# Swapping side chains in an antibody against a YciI family protein

The target is a YciI family protein from Roseobacteraceae: MKFVILFEDAPDADPDTRKTHMTRHLDFLERHSDKIEAAGPLSDTARLGRDGMWIVEADAEEDVDRLVQEDPFWPTGLRKSYAIIKWTQVYAAGSRLIAPS

The starting antibody Fv, with heavy (HC) and light (LC) chains each numbered sequentially: VH: QVQLVESGGGVVRPGRSLRLSCAASGFKLSYDNMNWVRQAPGKGLEWVAYINKGGSKKYYRDSVKGRFTISRDDSKNTLYLQMNSLRTEDTAVYYCARDKERLVYVKSPHDDSEVWGLGTTVTVSS VL: DIVMTQSPLSLSVTPGEPASISCRSSQSVLQLFGFSYLDWYLQKPGHSPQLLIYLASNRDSGVPDRFSGSGSGTEYTLKISRVEAEDVGVYYCMQWGLDSDTFGQGTKLEIK

Computed backbone of the complex, before any changes:
């Protein structure tokens, strides 16, 4: 099943934290490319306050929790929080994924 | 012990200014979104203003836009409301409040419970 | 602008009896991921407001299970299954929006 993960950055994160850990973070994303299908920053989510997003294929939320916490960014305190949201994908790569009902 | 304490209320004439302060203790204000809410004597609750963590987003009720400014000084663990051009309609008890996390399915090591102060009274009369 | 209208505006209840308060919005309350962004507050006499229900139906920590919330779209209800003396006060619904909040006008609950 697919999940959308929405990250919130901590307000006092050292600007150098991303730079210092970026290579390890990108290496982590590549090692888990079978699960992490996409990742990137968000620019404006108004009062929802979300700064980054992943799209993840996993069997359960617990697998997503482990994946987030294994990211080199997590133990640095860069992220204040994350939300794990189930997502039903109905269209991708130019193809419908569900039949008309 | 998580606590919010407002101060700076008083009696002023219309057209004058006041600055309210909201001192946070027992938690880092820098991690939280904050609101001001007011209540006129014998009346209901009325949202006044919002500021996100970091201070990049500020929202106001229409009746106070251009007159009130919400701000934060995270190094002093304090929220502010600058109230200019006060009107008799601004007479109220003013509360500050820590905004609860509203997005669903959120995982965080940080407490997101809603916290309210005791309020400070502003009276605008001639 | 969203207008939140509560009914009734006052309510007198015999202890142990149920109570029901409705809240109607002039347009749909924000909905994200199947949750409606409507909260219920209680303000006891002489106290600051306290959160009871968030996201239409979720009790805040420490709120007794005799309180329940329901609804969607423009219609929401707070129910108290058995009113107790400590439930006296003014109840407010509030919509949480992306750029503003709006309270209902309040419902005063009293004991008969």
């Amino acid at each position: 099943m697919k999940f959308v993960i929405l990250f919130e950055d901590a307000p006092d994160a050292d600007p150098d934290t991303r730079k210092t850990h970026m290579t390890r973070h990108l290496d982590f994303l590549e090692r888990h490319s079978d699960k992490i299908e996409a990742a990137g920053p968000l620019s404006d989510t108004a009062r929802l306050g979300r700064d980054g997003m992943w799209i993840v294929e996993a069997d359960a939320e617990e697998d997503v929790d482990r994946l987030v916490q294994e990211d080199p960014f997590w133990p640095t305190g860069l992220r204040k929080s994350y939300a794990i949201i189930k997502w039903t994908q109905v269209y991708a790569a130019g193809s419908r994924l569900i039949a008309p009902s | 012990q998580v606590q919010l304490v407002e101060s700076g209320g008083g009696v002023v004439r219309p057209g004058r200014s006041l600055r309210l302060s909201c001192a946070a203790s027992g938690f880092k204000l820098s991690y939280d979104n904050m609101n001001w809410v007011r209540q006129a004597p014998g009346k209901g609750l009325e949202w006044v203003a919002y500021i996100n963590k970091g201070g990049s987003k500020k929202y106001y009720r229409d009746s106070v836009k251009g007159r009130f400014t919400i701000s934060r000084d995270d190094s002093k663990n304090t929220l502010y409301l600058q109230m200019n051009s006060l009107r008799t309609e601004d007479t109220a008890v003013y509360y500050c409040a820590r905004d609860k996390e509203r997005l669903v399915y959120v995982k965080s090591p940080h407490d997101d419970s809603e916290v309210w102060g005791l309020g400070t009274t502003v009276t605008v009369s001639s | 602008d969203i207008v939140m209208t509560q009914s009734p505006l006052s309510l007198s209840v015999t202890p142990g009896e149920p109570a029901s308060i409705s809240c109607r919005s002039s347009q749909s309350v924000l909905q994200l991921f199947g949750f409606s962004y409507l909260d219920w507050y209680l303000q006891k006499p002489g106290h600051s407001p306290q959160l009871l229900i968030y996201l239409a139906s979720n009790r805040d920590s420490g709120v007794p299970d005799r309180f329940s919330g329901s609804g969607s779209g423009t219609e929401y209800t707070l129910k108290i299954s058995r009113v107790e003396a400590e439930d006296v006060g003014v109840y407010y619904c509030m919509q949480w929006g992306l750029d503003s909040d709006t309270f209902g006008q309040g419902t005063k609950l009293e004991i008969k």

All structures and outcomes here are computed predictions, not laboratory measurements.

## 1. HC S108Q

Problem: The starting design is our first template. What does HC S108Q do to it?

Solution: Computed binding goes down. Serine in CDR-H3 hydrogen-bonds to the target K80 backbone and rests against target S81, whereas glutamine finds no lasting partner. Two hydrogen bonds elsewhere also disappear, suggesting that the longer side chain fits poorly.

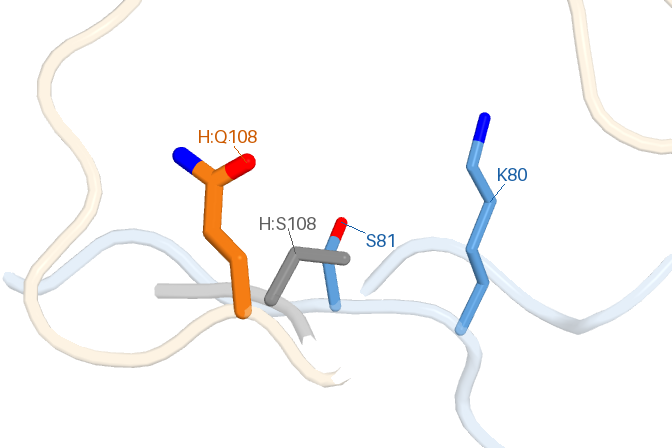
HC S108Q beside target K80 and S81, with the old side chain gray, the new orange and the target blue. In every panel, a dashed line is a polar contact in that particular model; the discussion ignores those that don't recur across predictions.

## 2. HC L103M, LC G97F

Problem: How does the template respond to HC L103M with LC G97F?

Solution: With a large predicted loss. HC L103 lies against target R50 and A83, and the LC G97 backbone bonds to target R47. The mutant cannot be placed reliably, so neither swap can be singled out.

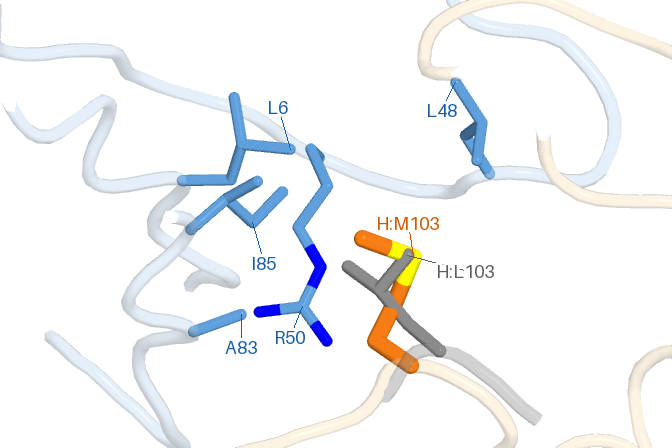
HC L103M near target L48, R50 and A83.

## 3. HC N35E, HC L103T

Problem: What if HC L103T accompanies HC N35E?

Solution: Computed binding falls sharply, leaving no trustworthy pose. Threonine offers less nonpolar surface than leucine, while glutamate adds charge where HC N35 only grazes target R47. Either could be responsible.

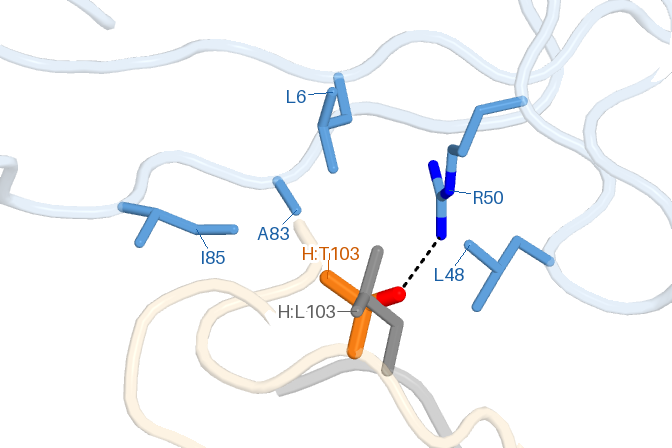
HC L103T near target L48, R50 and A83.

## 4. LC F33N

Problem: What follows from LC F33N alone, in CDR-L1?

Solution: A large predicted loss. Phenylalanine sits against target I85, and the mutant's placement is uncertain. A small polar amide probably cannot replace that hydrophobic contact.

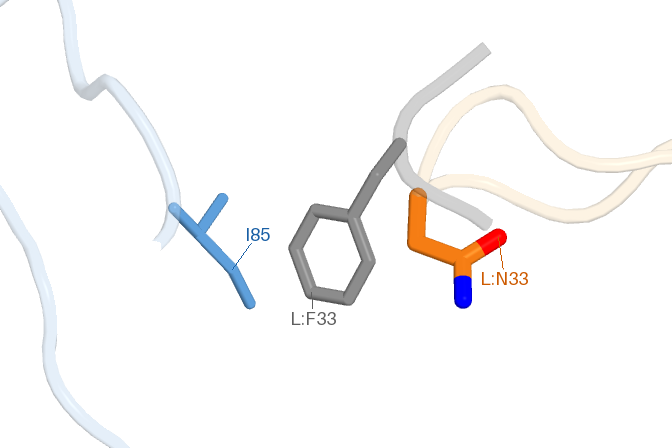
LC F33N laid onto the template's pose, beside target I85.

## 5. HC N35D, HC K53M

Problem: Which way do HC N35D and HC K53M move the prediction?

Solution: Computed binding drops. In CDR-H2, methionine keeps lysine's packing against target E8, P11 and K80, but loses its salt bridge to target E8 and hydrogen bond to the target D9 backbone. HC D35 still only brushes target R47. The HC D99 bridge to target R47 and some LC packing on target L48 also vanish.

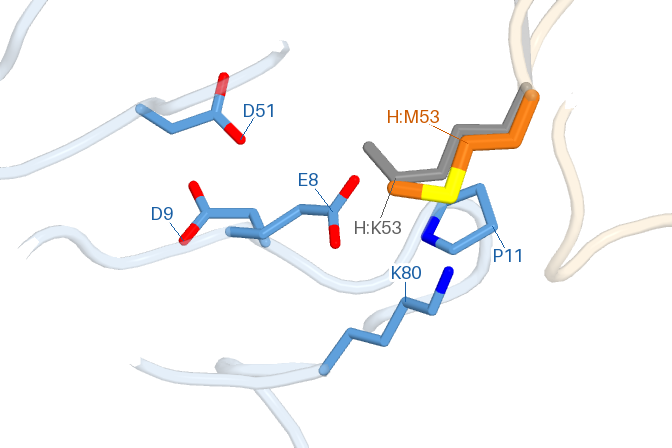
HC K53M among target E8, D9, P11 and K80.

## 6. HC K53R, HC Y105A

Problem: How does HC K53R fare alongside HC Y105A?

Solution: The predicted loss is large. Arginine adds bonds to target D51 and the target G49 backbone, but brings its positive charge near target K80. Alanine loses tyrosine's backbone pairing with target I84, and HC P109 leaves target W74. Repulsion, a loosened CDR-H3 or both may outweigh the new bonds.

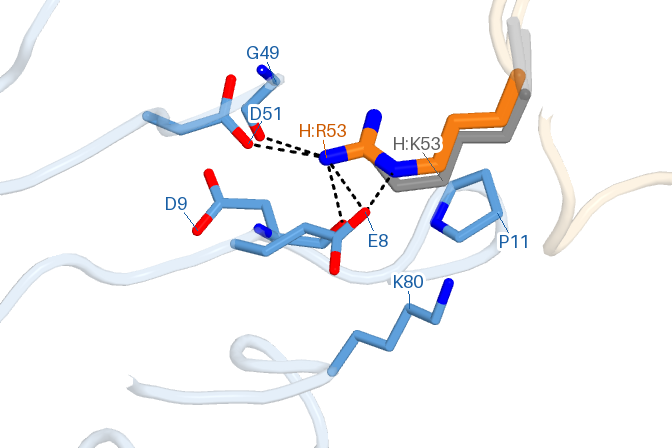
HC K53R among target E8, G49, D51 and K80.

## 7. HC K53N

Problem: And HC K53N by itself?

Solution: Computed binding goes far down, with no dependable pose. Asparagine lacks both lysine's charge and its reach. Since the uncharged methionine mutant suffers less, length and packing plausibly matter too.

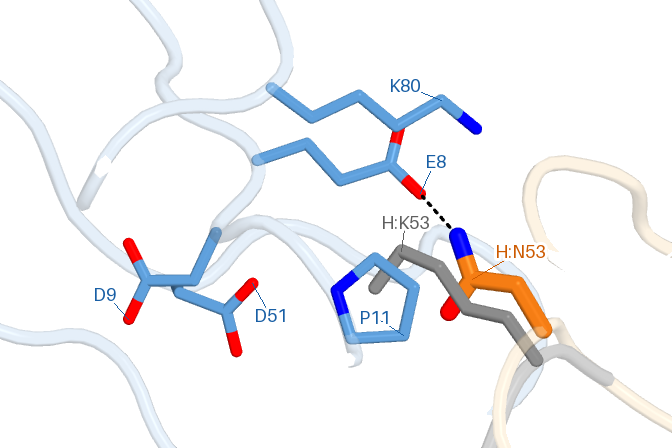
HC K53N among target E8, D9, P11 and K80.

## 8. LC W96I, LC L98P

Problem: What happens when CDR-L3 takes LC W96I and LC L98P?

Solution: The pair gives a predicted loss. Both original residues contact target L48, and tryptophan also covers target R47. Their replacements merely skim that arginine, which loses its bonds to HC D99 and LC S100. Reduced bulk or proline's rigidity may unsettle the loop.

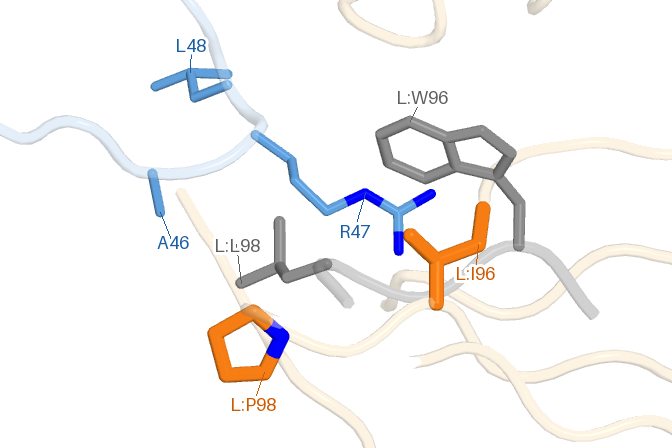
LC W96I and LC L98P beside target A46, R47 and L48.

## 9. HC Y105H, LC F33Y

Problem: HC Y105H and LC F33Y each exchange one ring for another. What is the effect?

Solution: Computed binding declines. Histidine retains the backbone bond to target I84, and tyrosine still meets target I85. HC P109 loses contact with target W74, but the swapped residues' own contacts do not explain the result.

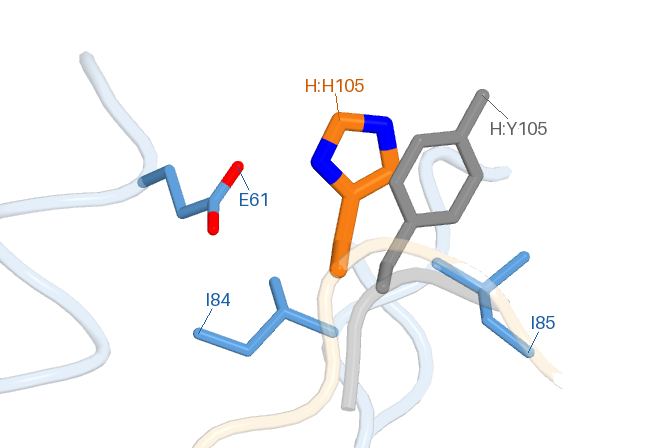
HC Y105H near target E61, I84 and I85.

## 10. HC S30T, LC L98D

Problem: What should we expect from HC S30T with LC L98D?

Solution: A large predicted loss, and an unresolved pose. HC S30 hardly reaches target P11, while LC L98 leans on target L48. A charge beside that leucine may be costly, though this mutant does not isolate it.

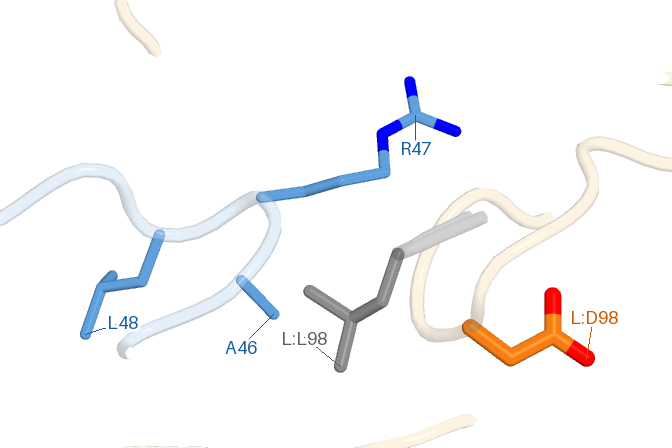
LC L98D beside target A46, R47 and L48.

## 11. HC K107R

Problem: HC K107R keeps a positive charge in CDR-H3. Does it make a difference?

Solution: Computed binding goes up. Arginine preserves the salt bridge to target D65 and the packing and backbone bond with target Y82. It adds a bridge to target E61 and packing against target D65 and I84, probably because its broad guanidinium can span both acids. This mutant becomes the template.

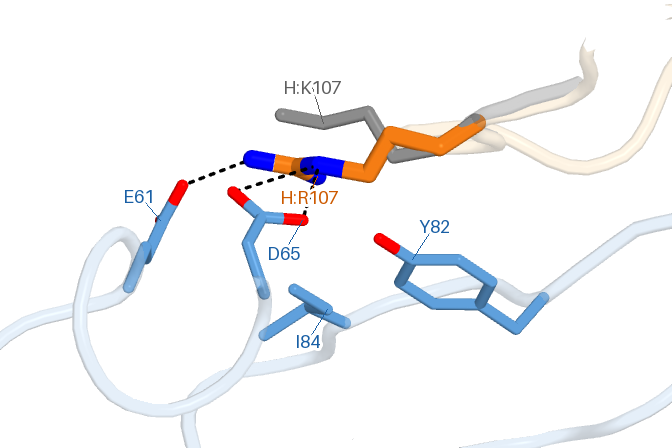
HC K107R with target E61, D65, Y82 and I84.

## 12. HC H110D, LC F33L

Problem: Where do HC H110D and LC F33L take us?

Solution: To a large predicted loss, without a credible pose. The swaps remove rings that touch target K80 and I85, respectively. Either ring may be missed, even though aspartate complements lysine's charge and leucine remains hydrophobic.

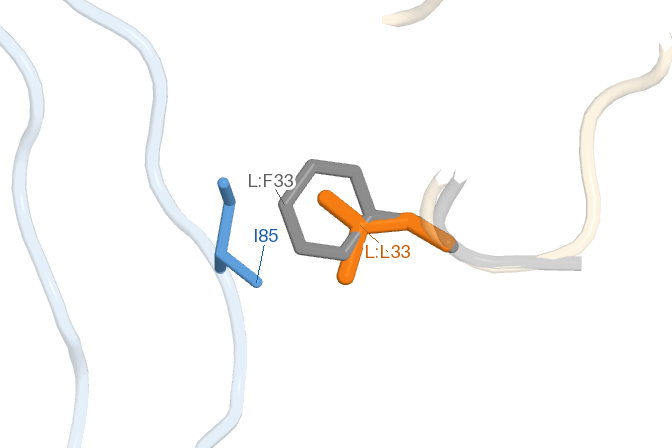
LC F33L laid onto the template's pose, beside target I85.

## 13. HC Y50Q

Problem: What does HC Y50Q change in CDR-H2?

Solution: Computed binding holds about level. Glutamine lies against target R47 as tyrosine does and adds a hydrogen bond, so the ring seems dispensable. The template keeps tyrosine.

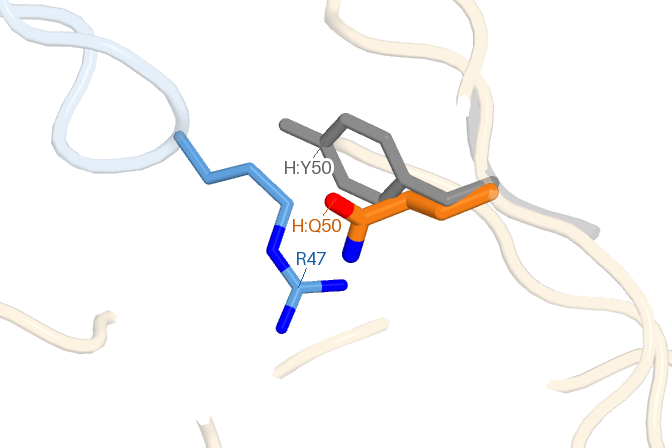
HC Y50Q beside target R47.

## 14. HC D99E, HC H110Y

Problem: How do HC D99E and HC H110Y perform together?

Solution: They bring a predicted gain, and both enter the template. Glutamate maintains the salt bridge to target R47, and tyrosine takes over histidine's packing against target K80. Longer reach or a larger ring might help, but the unchanged partners leave the cause open.

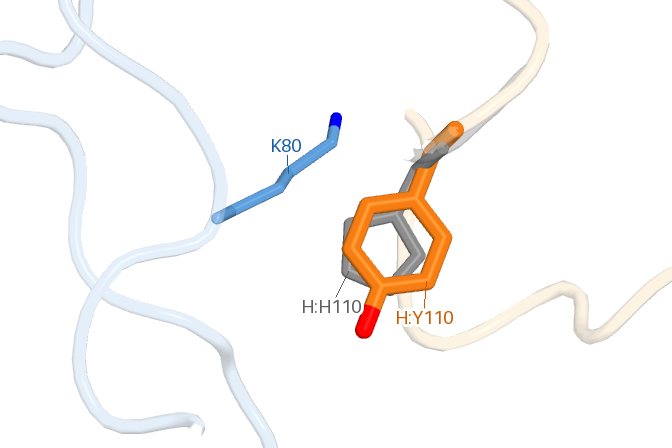
HC H110Y beside target K80.

## 15. HC K28E, LC F33W

Problem: What comes of pairing HC K28E with LC F33W?

Solution: Computed binding falls steeply, and the pose becomes unreliable. HC K28 has no stable target contact in the template, while LC F33 meets target I85. Tryptophan may be too bulky, although the charge reversal could also contribute.

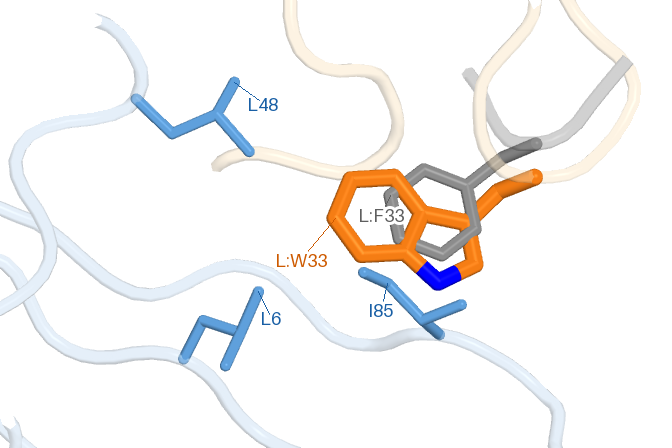
LC F33W near target L6, L48 and I85.

## 16. HC E99L, LC D101V

Problem: What if two acids become hydrophobic, through HC E99L and LC D101V?

Solution: The result is a predicted loss. Both salt bridges to target R47 disappear, and neither replacement holds a contact. HC R107 also loses its bridge to target E61. New packing by HC Y105 and LC F33 apparently cannot compensate.

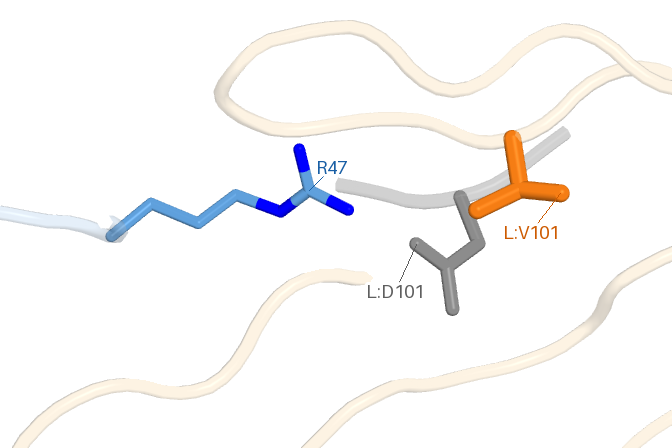
LC D101V beside target R47.

## 17. HC Y50T, HC Y105N

Problem: HC Y50T and HC Y105N replace two tyrosines with smaller polar residues. What results?

Solution: Computed binding rises, and the template takes both swaps. Threonine still touches target R47. Asparagine keeps the backbone pairing with target I84, packs against it, and adds hydrogen bonds to its backbone and to target E61.

Elsewhere, HC N33 and HC K53 gain bonds to the target backbone and HC V106 meets target A83, while HC R107 releases target I84. Asparagine's bonds are a plausible cause, but neither swap is tested alone.

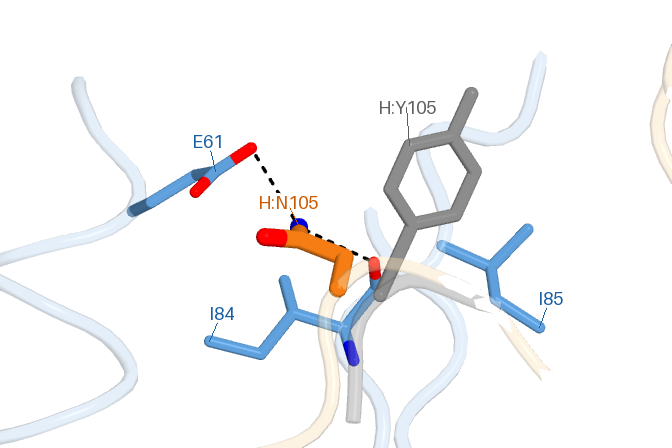
HC Y105N near target E61, I84 and I85.

## What the target wants

Mutant 17 is the best design, with a large predicted gain over the start. It carries HC Y50T, D99E, Y105N, K107R and H110Y: VH: QVQLVESGGGVVRPGRSLRLSCAASGFKLSYDNMNWVRQAPGKGLEWVATINKGGSKKYYRDSVKGRFTISRDDSKNTLYLQMNSLRTEDTAVYYCAREKERLVNVRSPYDDSEVWGLGTTVTVSS VL: DIVMTQSPLSLSVTPGEPASISCRSSQSVLQLFGFSYLDWYLQKPGHSPQLLIYLASNRDSGVPDRFSGSGSGTEYTLKISRVEAEDVGVYYCMQWGLDSDTFGQGTKLEIK

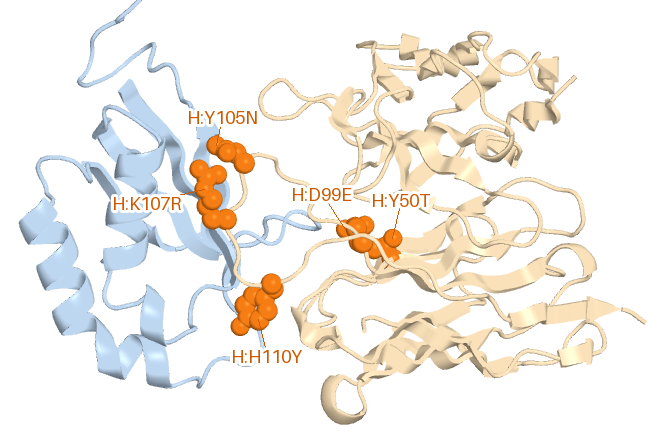
The final complex, with the target pale blue, the binder pale orange and changed side chains as orange spheres.

The predictions favor complementary charges: acids at HC 99 and LC 101 around target R47, lysine at HC 53 for target E8 and D51, and arginine at HC 107 for target E61 and D65.

They also favor a CDR-H3 that pairs its backbone with the target strand at Y82 and I84. The best version has leucine at HC 103, asparagine at HC 105, a small serine at HC 108 and tyrosine at HC 110. Hydrophobic support comes from LC F33 on target I85 and LC W96 on target R47 and L48, while HC 50 needs no ring.

The predictions argue against glutamine at HC 108, asparagine at HC 53 and stripping both acids from around target R47. Every mutant that alters LC F33 or LC 96 to 98 also shows a predicted loss, though most carry two swaps, which leaves individual blame uncertain.